Nanobody design against an Acinetobacter 3-hydroxyacyl-ACP dehydratase

The target was the 3-hydroxymyristoyl/3-hydroxydecanoyl-(acyl carrier protein) dehydratase of Acinetobacter.

Target sequence: MSAYIPHSNLIKSNDQQFLFSARLDAGLKAFAGHFPNCPVFPGVAQIAMVKAIVEEHFANFQDLEKIEQLRFQGFIFPEQDIFIQIEPQDHSIQFKVSNAMQEPLASGRMMFKTQLAAQSTMSTQHASSQELMH

Starting nanobody (numbered sequentially along the chain): EVQLQASGGGLVQPGGSLRLSCAASGITGRISAMSWYRQAPGKQREVVATINSNGGTYYQDSVEGRFTISRDMAKNTVYLQMNSLKPEDTAVYFCNAFVPGSRPPGYWGQGTQVTVSS

Predicted structure:
């Protein structure tokens, strides 16, 4: 059975930015009917892909209200590698989708009603992480 | 509480192999991914390889084909098999566990030195 959208895998992260990658297998169901003889990954599937990342990796953000500044800047084709940069903020997640040449394909800001409280008191880990990352 | 214990570094000649391991304990959230980073003297820390909870992997271009990241789900441990080592692979190697929703969202292990020299 073919999936609708690709799996996205984390590549790297820091405290503010997270980079994911995905491969657009030609068998993805999102390509069906979009379009005869010219398959394109539709905008609704691109949004579903970013939502899946939020649900899997940023589950403390809930109740997506709207997407501001949504832009589709390039086509996404089968068998293409794409990269999804995520930057979470208090009530929003900024996303940018690019190709392997770092050319923009899509971007926007997802606005959420709720962010669940994080478990943030890990003082010994904070000191180690800051020292090593600088 | 939280501990990521990295081991397996050492001194090796060019062309040699090493296997790094990193065992994670004390993490109360779900680990979405584990990674190896490295930092050479005078350089910024860079990602080497990442393995996601679904099994998906990523490799830096300079190590793809030579390094293999893997995990043992029963031991909550990630490994980095490093073959065909080159002097430019010399660095301190750090493991990292990405835990969604925590602040900071990642935990770091202590480094292990890898030195590739004739």
């Amino acid at each position: 059975m073919s999936a609708y959208i690709p799996h996205s895998n984390l590549i790297k992260s820091n405290d503010q930015q997270f980079l994911f990658s995905a491969r657009l297998d030609a068998g993805l169901k999102a390509f069906a009917g979009h379009f005869p003889n010219c398959p394109v990954f539709p905008g609704v599937a691109q949004i579903a892909m970013v939502k899946a990342i939020v649900e899997e990796h940023f589950a403390n953000f809930q109740d997506l209200e709207k997407i501001e500044q949504l832009r589709f800047q390039g086509f996404i084709f089968p068998e293409q590698d794409i990269f999804i940069q995520i930057e979470p903020q208090d009530h929003s997640i900024q996303f940018k989708v690019s190709n392997a040449m770092q050319e923009p394909l899509a971007s926007g800001r997802m606005m959420f009603k709720t962010q669940l409280a994080a478990q943030s008191t890990m003082s010994t880990q904070h000191a180690s992480s800051q020292e090593l990352m600088h | 509480e939280v501990q990521l214990q990295a081991s397996g570094g050492g001194l090796v000649q060019p062309g040699g192999s090493l296997r790094l391991s990193c065992a994670a304990s004390g993490i109360t959230g779900r680990i979405s991914a584990m990674s190896w980073y490295r930092q050479a003297p005078g350089k910024q820390r860079e990602v080497v390889a990442t393995i996601n909870s679904n099994g998906g992997t990523y490799y830096q271009d300079s190590v793809e084909g030579r390094f293999t990241i893997s995990r043992d789900m029963a031991k909550n441990t990630v490994y980095l098999q490093m073959n065909s080592l080159k002097p430019e692979d010399t660095a301190v190697y750090f493991c990292n566990a990405f835990v969604p929703g925590s602040r900071p969202p990642g935990y770091w292990g202590q480094g292990t030195q890898v030195t590739v020299s004739s």

All structures and outcomes here were computed, and none was measured.

When A33→F + N54→T was introduced, the predicted complex was far weaker than with the starting design, the first incumbent. Binder A33 had packed on target L10, and binder N54 had hydrogen-bonded to target N9. The variant could not be placed reliably. A phenyl ring may have crowded L10, or the shorter threonine may have missed N9.

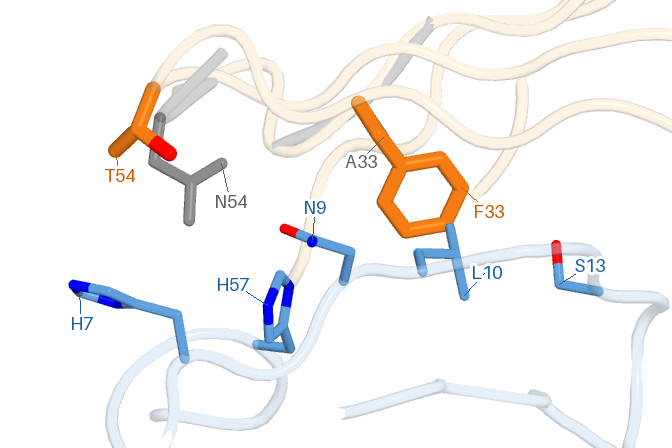
A33→F + N54→T overlaid on the earlier pose near target N9 and L10, with old side chains gray, new ones orange and target residues blue. Throughout, dashed lines are the polar contacts of just the one model drawn; the text goes by what most predictions agree on, which may be fewer bonds.

Adding N54→T + F98→D + Y107→H was expected to make binding far weaker, and no dependable pose emerged. In CDR3, F98 had lain against target L10, F18, H57 and F58, and Y107 against target Q125. Putting a charge into that largely hydrophobic patch was plausibly costly, though N54→T was again present.

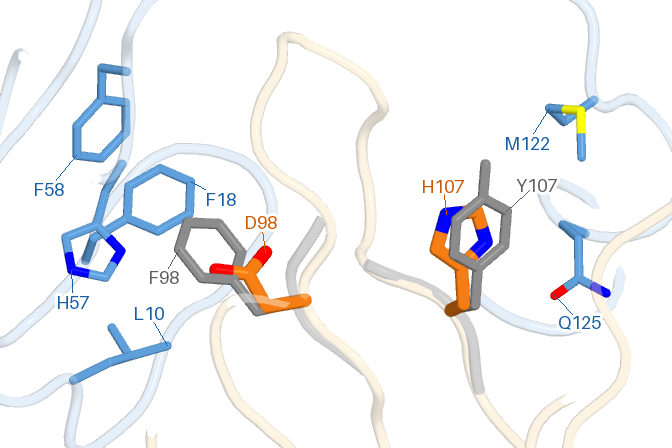
F98→D and Y107→H overlaid on the earlier pose, with target L10, F18, H57, F58 and Q125.

The S102→L + G106→N variant was predicted to bind about as well as the incumbent. The pose shifted, and binder position 102 went from grazing target Q119 to grazing S120. Where the glycine had only brushed target S129, N106 hydrogen-bonded to target S13, N14 and D15. These bonds brought no net gain, perhaps because exposed polar groups were already well served by water.

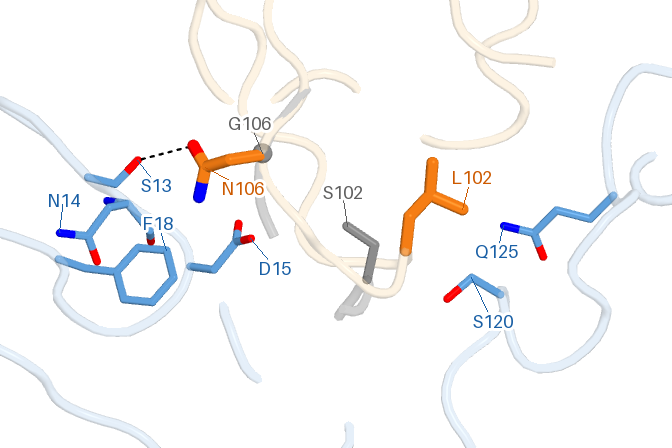
S102→L + G106→N near target S13, N14, D15 and S120, with the old binder laid onto the new pose.

Predicted affinity after Y58→F + R103→I stood far below the incumbent's, with the binding mode uncertain. Y58 in CDR2 had packed on target I11. R103 in CDR3 had hydrogen-bonded to target Q115, rested on A118 and bonded through its backbone to H126. Isoleucine could not offer the side-chain hydrogen bond, one possible cause.

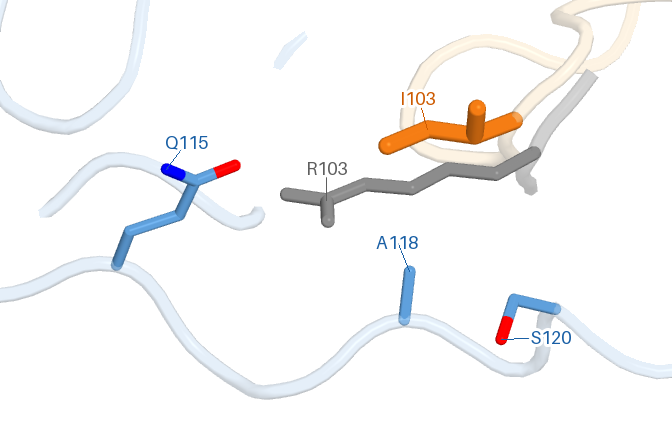
R103→I overlaid on the earlier pose beside target Q115, A118 and S120.

With S32→T + F98→Y + G106→N, the modelled complex was far tighter, and this variant became the incumbent. Y98 kept the packing on target L10, F18 and H57, gave up F58 and added a hydrogen bond to H57, which binder position 32 no longer held. N106 bonded to target S13. As the pose moved, binder G101 gained a backbone bond with target H57 and binder R103 left target A118. A ring with a polar group may have suited this mixed patch, but no substitution was isolated.

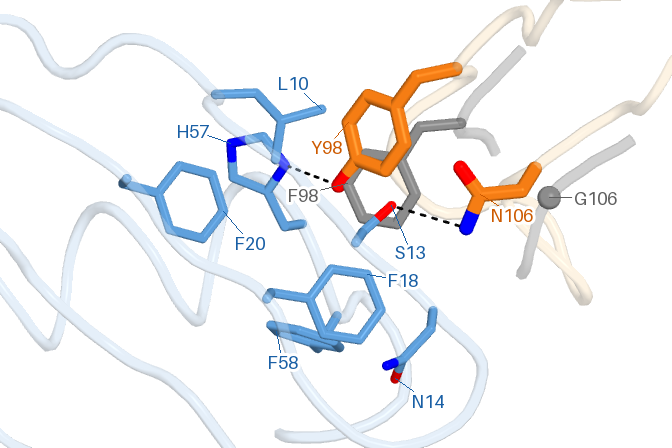
F98→Y and G106→N among target L10, S13, F18, H57 and F58.

Adding Y98→H + S102→L was predicted to tighten binding further, and both were carried forward. H98 touched target L10, F18, H57 and F58 and bonded to the H57 backbone, while L102 only skimmed target N60. In the adjusted pose, binder T32 bonded to target H57, and binder P100 and P105 packed on target E56 and F58 respectively, although the G101 backbone bond was lost. The smaller ring may have let CDR3 settle closer.

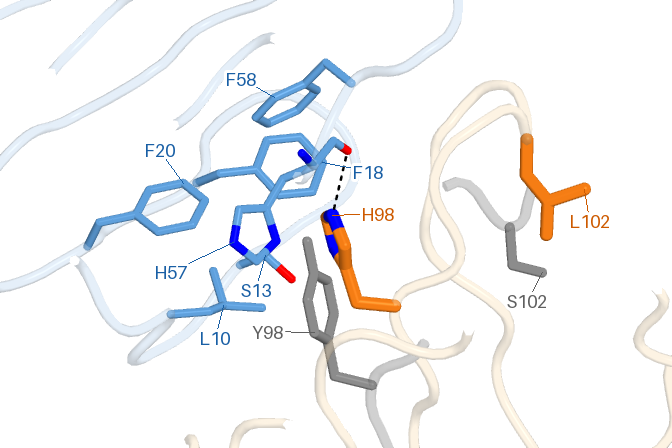
Y98→H + S102→L with target L10, F18, H57 and F58.

The N52→Y + S53→Y + H98→L variant was a far weaker predicted binder and had no credible pose. In CDR2, N52 had packed on target N9 and L10 and bonded to the L10 backbone, while S53 had lightly touched target E56. The tyrosines may have been too bulky there, and leucine could not reproduce the side-chain hydrogen bonding available to binder H98.

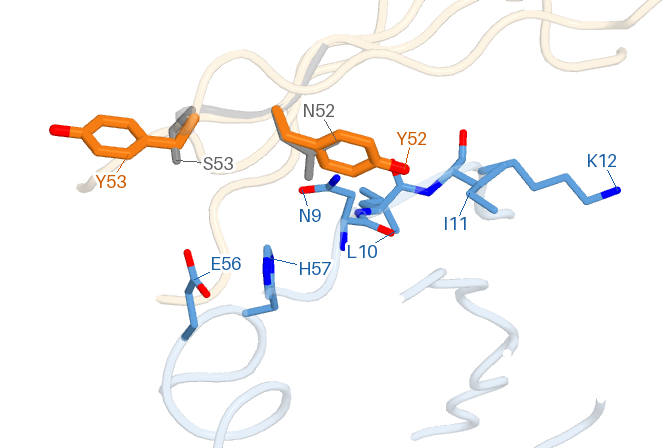
N52→Y and S53→Y overlaid on the earlier pose near target N9, L10 and E56.

Computed affinity after R30→G + T32→P fell far below the incumbent's, and the complex was poorly defined. In CDR1, R30 had formed a salt bridge with target E56, and T32 had packed on and bonded to target H57. Removing both the charge and the hydroxyl probably loosened the hold on this helix, and glycine and proline may also have reshaped the loop.

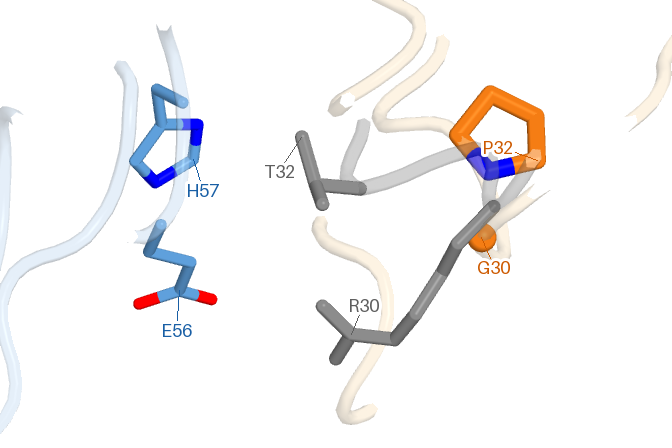
R30→G + T32→P beside target E56 and H57.

When S53→R + Y58→F + P105→T was introduced, the predicted complex was weaker. R53 found no stable partner despite the nearby target E56, and binder F58 packed on target I11 as the tyrosine had. T105 kept only a glancing contact with target F18, where proline had packed on both F18 and F58. The shift in pose also cost contacts from binder H98, P100 and N106, suggesting that the proline had helped seat CDR3.

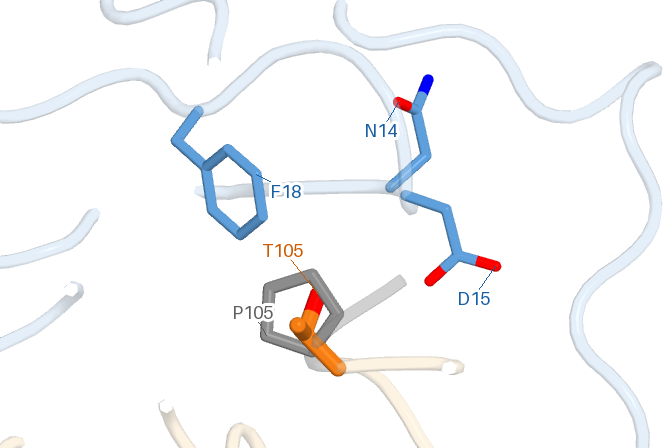
P105→T near target N14, D15 and F18, with the old binder laid onto the new pose.

Adding T32→R + G56→S + G101→N was expected to weaken binding greatly. R32 packed on target E56 and H57 but lacked the threonine's hydrogen bond. S56 packed on target N9, which glycine had only grazed, and N101 stayed marginal near target A59. The pose changed, binder H98 traded its bond to the target H57 backbone for one to the side chain, and binder P100 and P105 lost target E56 and F58. The long arginine may have displaced CDR3.

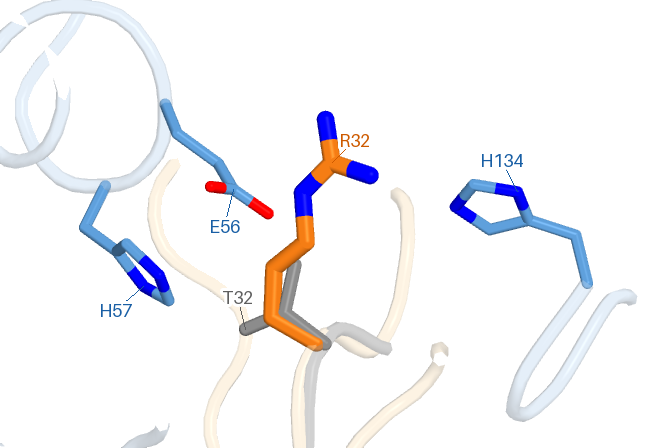
T32→R near target E56 and H57, with the old binder laid onto the new pose.

The G101→A + R103→S variant was a stronger predicted binder and became the incumbent. A101, like the glycine, only brushed target A59 and N60. R103 had by then formed a salt bridge and a backbone-directed hydrogen bond with target D90, whereas S103 lightly touched target N60, A118 and S120 in a shifted pose. The contacts did not explain the gain, though alanine may have stiffened the loop.

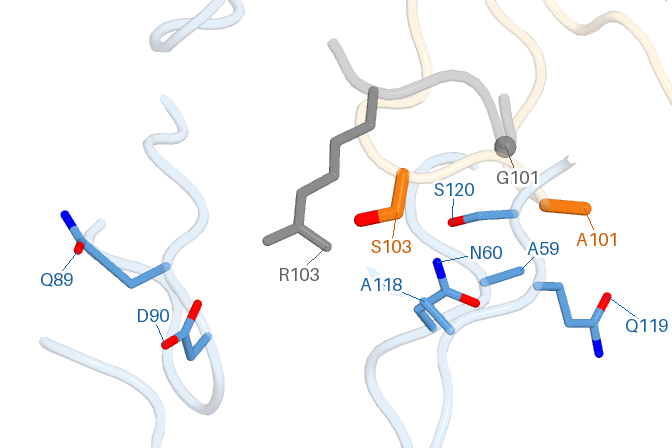
G101→A + R103→S with target A59, N60, D90, A118 and S120.

Predicted affinity after N52→Q + S103→R + P105→T stood far below the incumbent's, and no trustworthy pose was found. The substitutions lengthened the binder amide that had bonded to the target L10 backbone and removed the proline lying on target F18 and F58. Arginine at 103 and threonine at 105 had each appeared in well-defined complexes, so suspicion fell on Q52 or the combination.

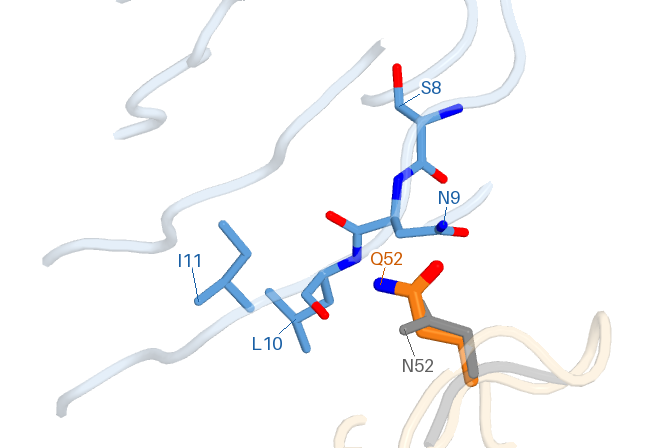
N52→Q overlaid on the earlier pose along target S8, N9, L10 and I11.

With G56→S + N96→A, the modelled complex was far weaker and its geometry uncertain. Binder G56 and N96 had made only faint contact with target N9 and S13 respectively, too little to explain the loss. Either may have supported the shape of its loop.

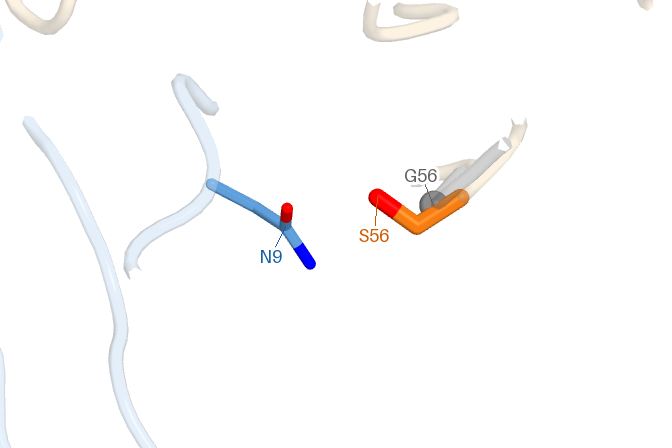
G56→S overlaid on the earlier pose next to target N9.

Adding A33→P + N52→V + Y58→W was predicted to make binding far weaker, leaving no convincing pose. All three binder positions had packed along target N9, L10 and I11. Valine lacked the amide that had bonded to the L10 backbone, while proline may have distorted the binder and tryptophan may have crowded I11.

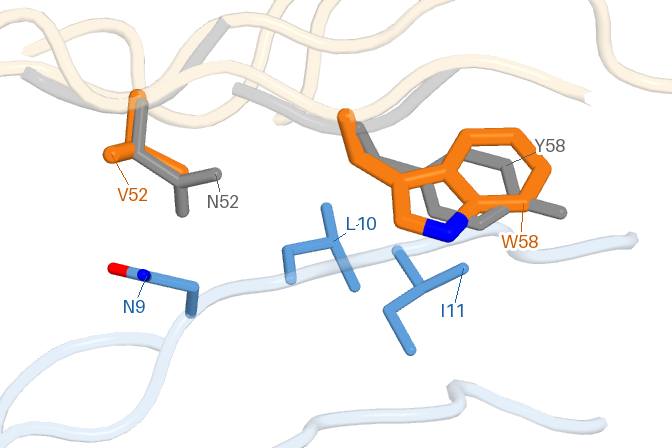
N52→V and Y58→W overlaid on the earlier pose along target N9, L10 and I11.

The A33→L + N54→Q + H98→F variant was a far weaker predicted binder that could not be positioned with confidence. It enlarged both binder residues 33 and 98, which had shared target L10, and lengthened the amide that had bonded to target N9. Phenylalanine at 98 had fitted in the starting design, so the trouble more likely came from L33, Q54 or their combination with it.

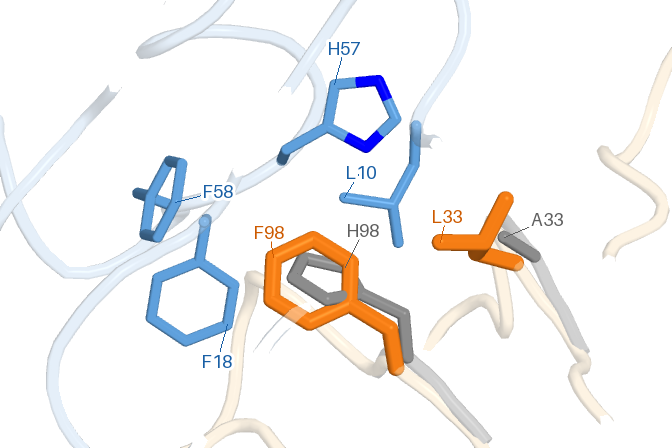
A33→L and H98→F overlaid on the earlier pose, with target L10, F18, H57 and F58.

The best design overall carried S32→T + F98→H + G101→A + S102→L + R103→S + G106→N. It had a confidently modelled interface and was predicted to bind far better than the starting nanobody.

Final sequence: EVQLQASGGGLVQPGGSLRLSCAASGITGRITAMSWYRQAPGKQREVVATINSNGGTYYQDSVEGRFTISRDMAKNTVYLQMNSLKPEDTAVYFCNAHVPALSPPNYWGQGTQVTVSS

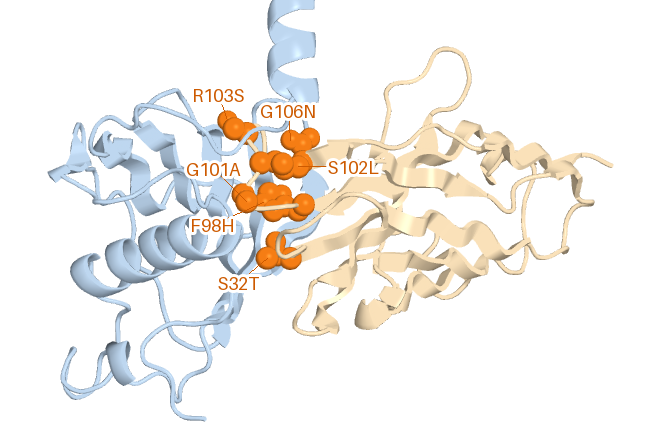
The final complex, with the target pale blue, the binder pale orange and the side chains that differ from the start as orange spheres.

The predictions favored a binder that followed the target strand from N9 to S13 and covered the patch formed by target L10, F18, H57 and F58. Along the strand, binder Y37, T50 and N52 bonded to the target backbone and N54 to target N9, while binder A33, V47 and Y58 supplied packing. The patch was best served by a ring capable of hydrogen bonding at binder position 98, histidine in the best design, supported by P100, P105 and N106. At the target helix, the favored pairs were binder R30 with E56 and the short hydroxyl-bearing T32 with H57. At the tip of CDR3, the best design had small residues at 101 and 103 and needed no salt bridge.

On the binder, the predictions argued against bulk or proline at 33, replacing N52 or N54, aspartate or leucine at 98, arginine or proline at 32, and losing R30, G56, N96 or P105. Every one of these changes was tried alongside others, so the cautions rested on combinations rather than isolated effects.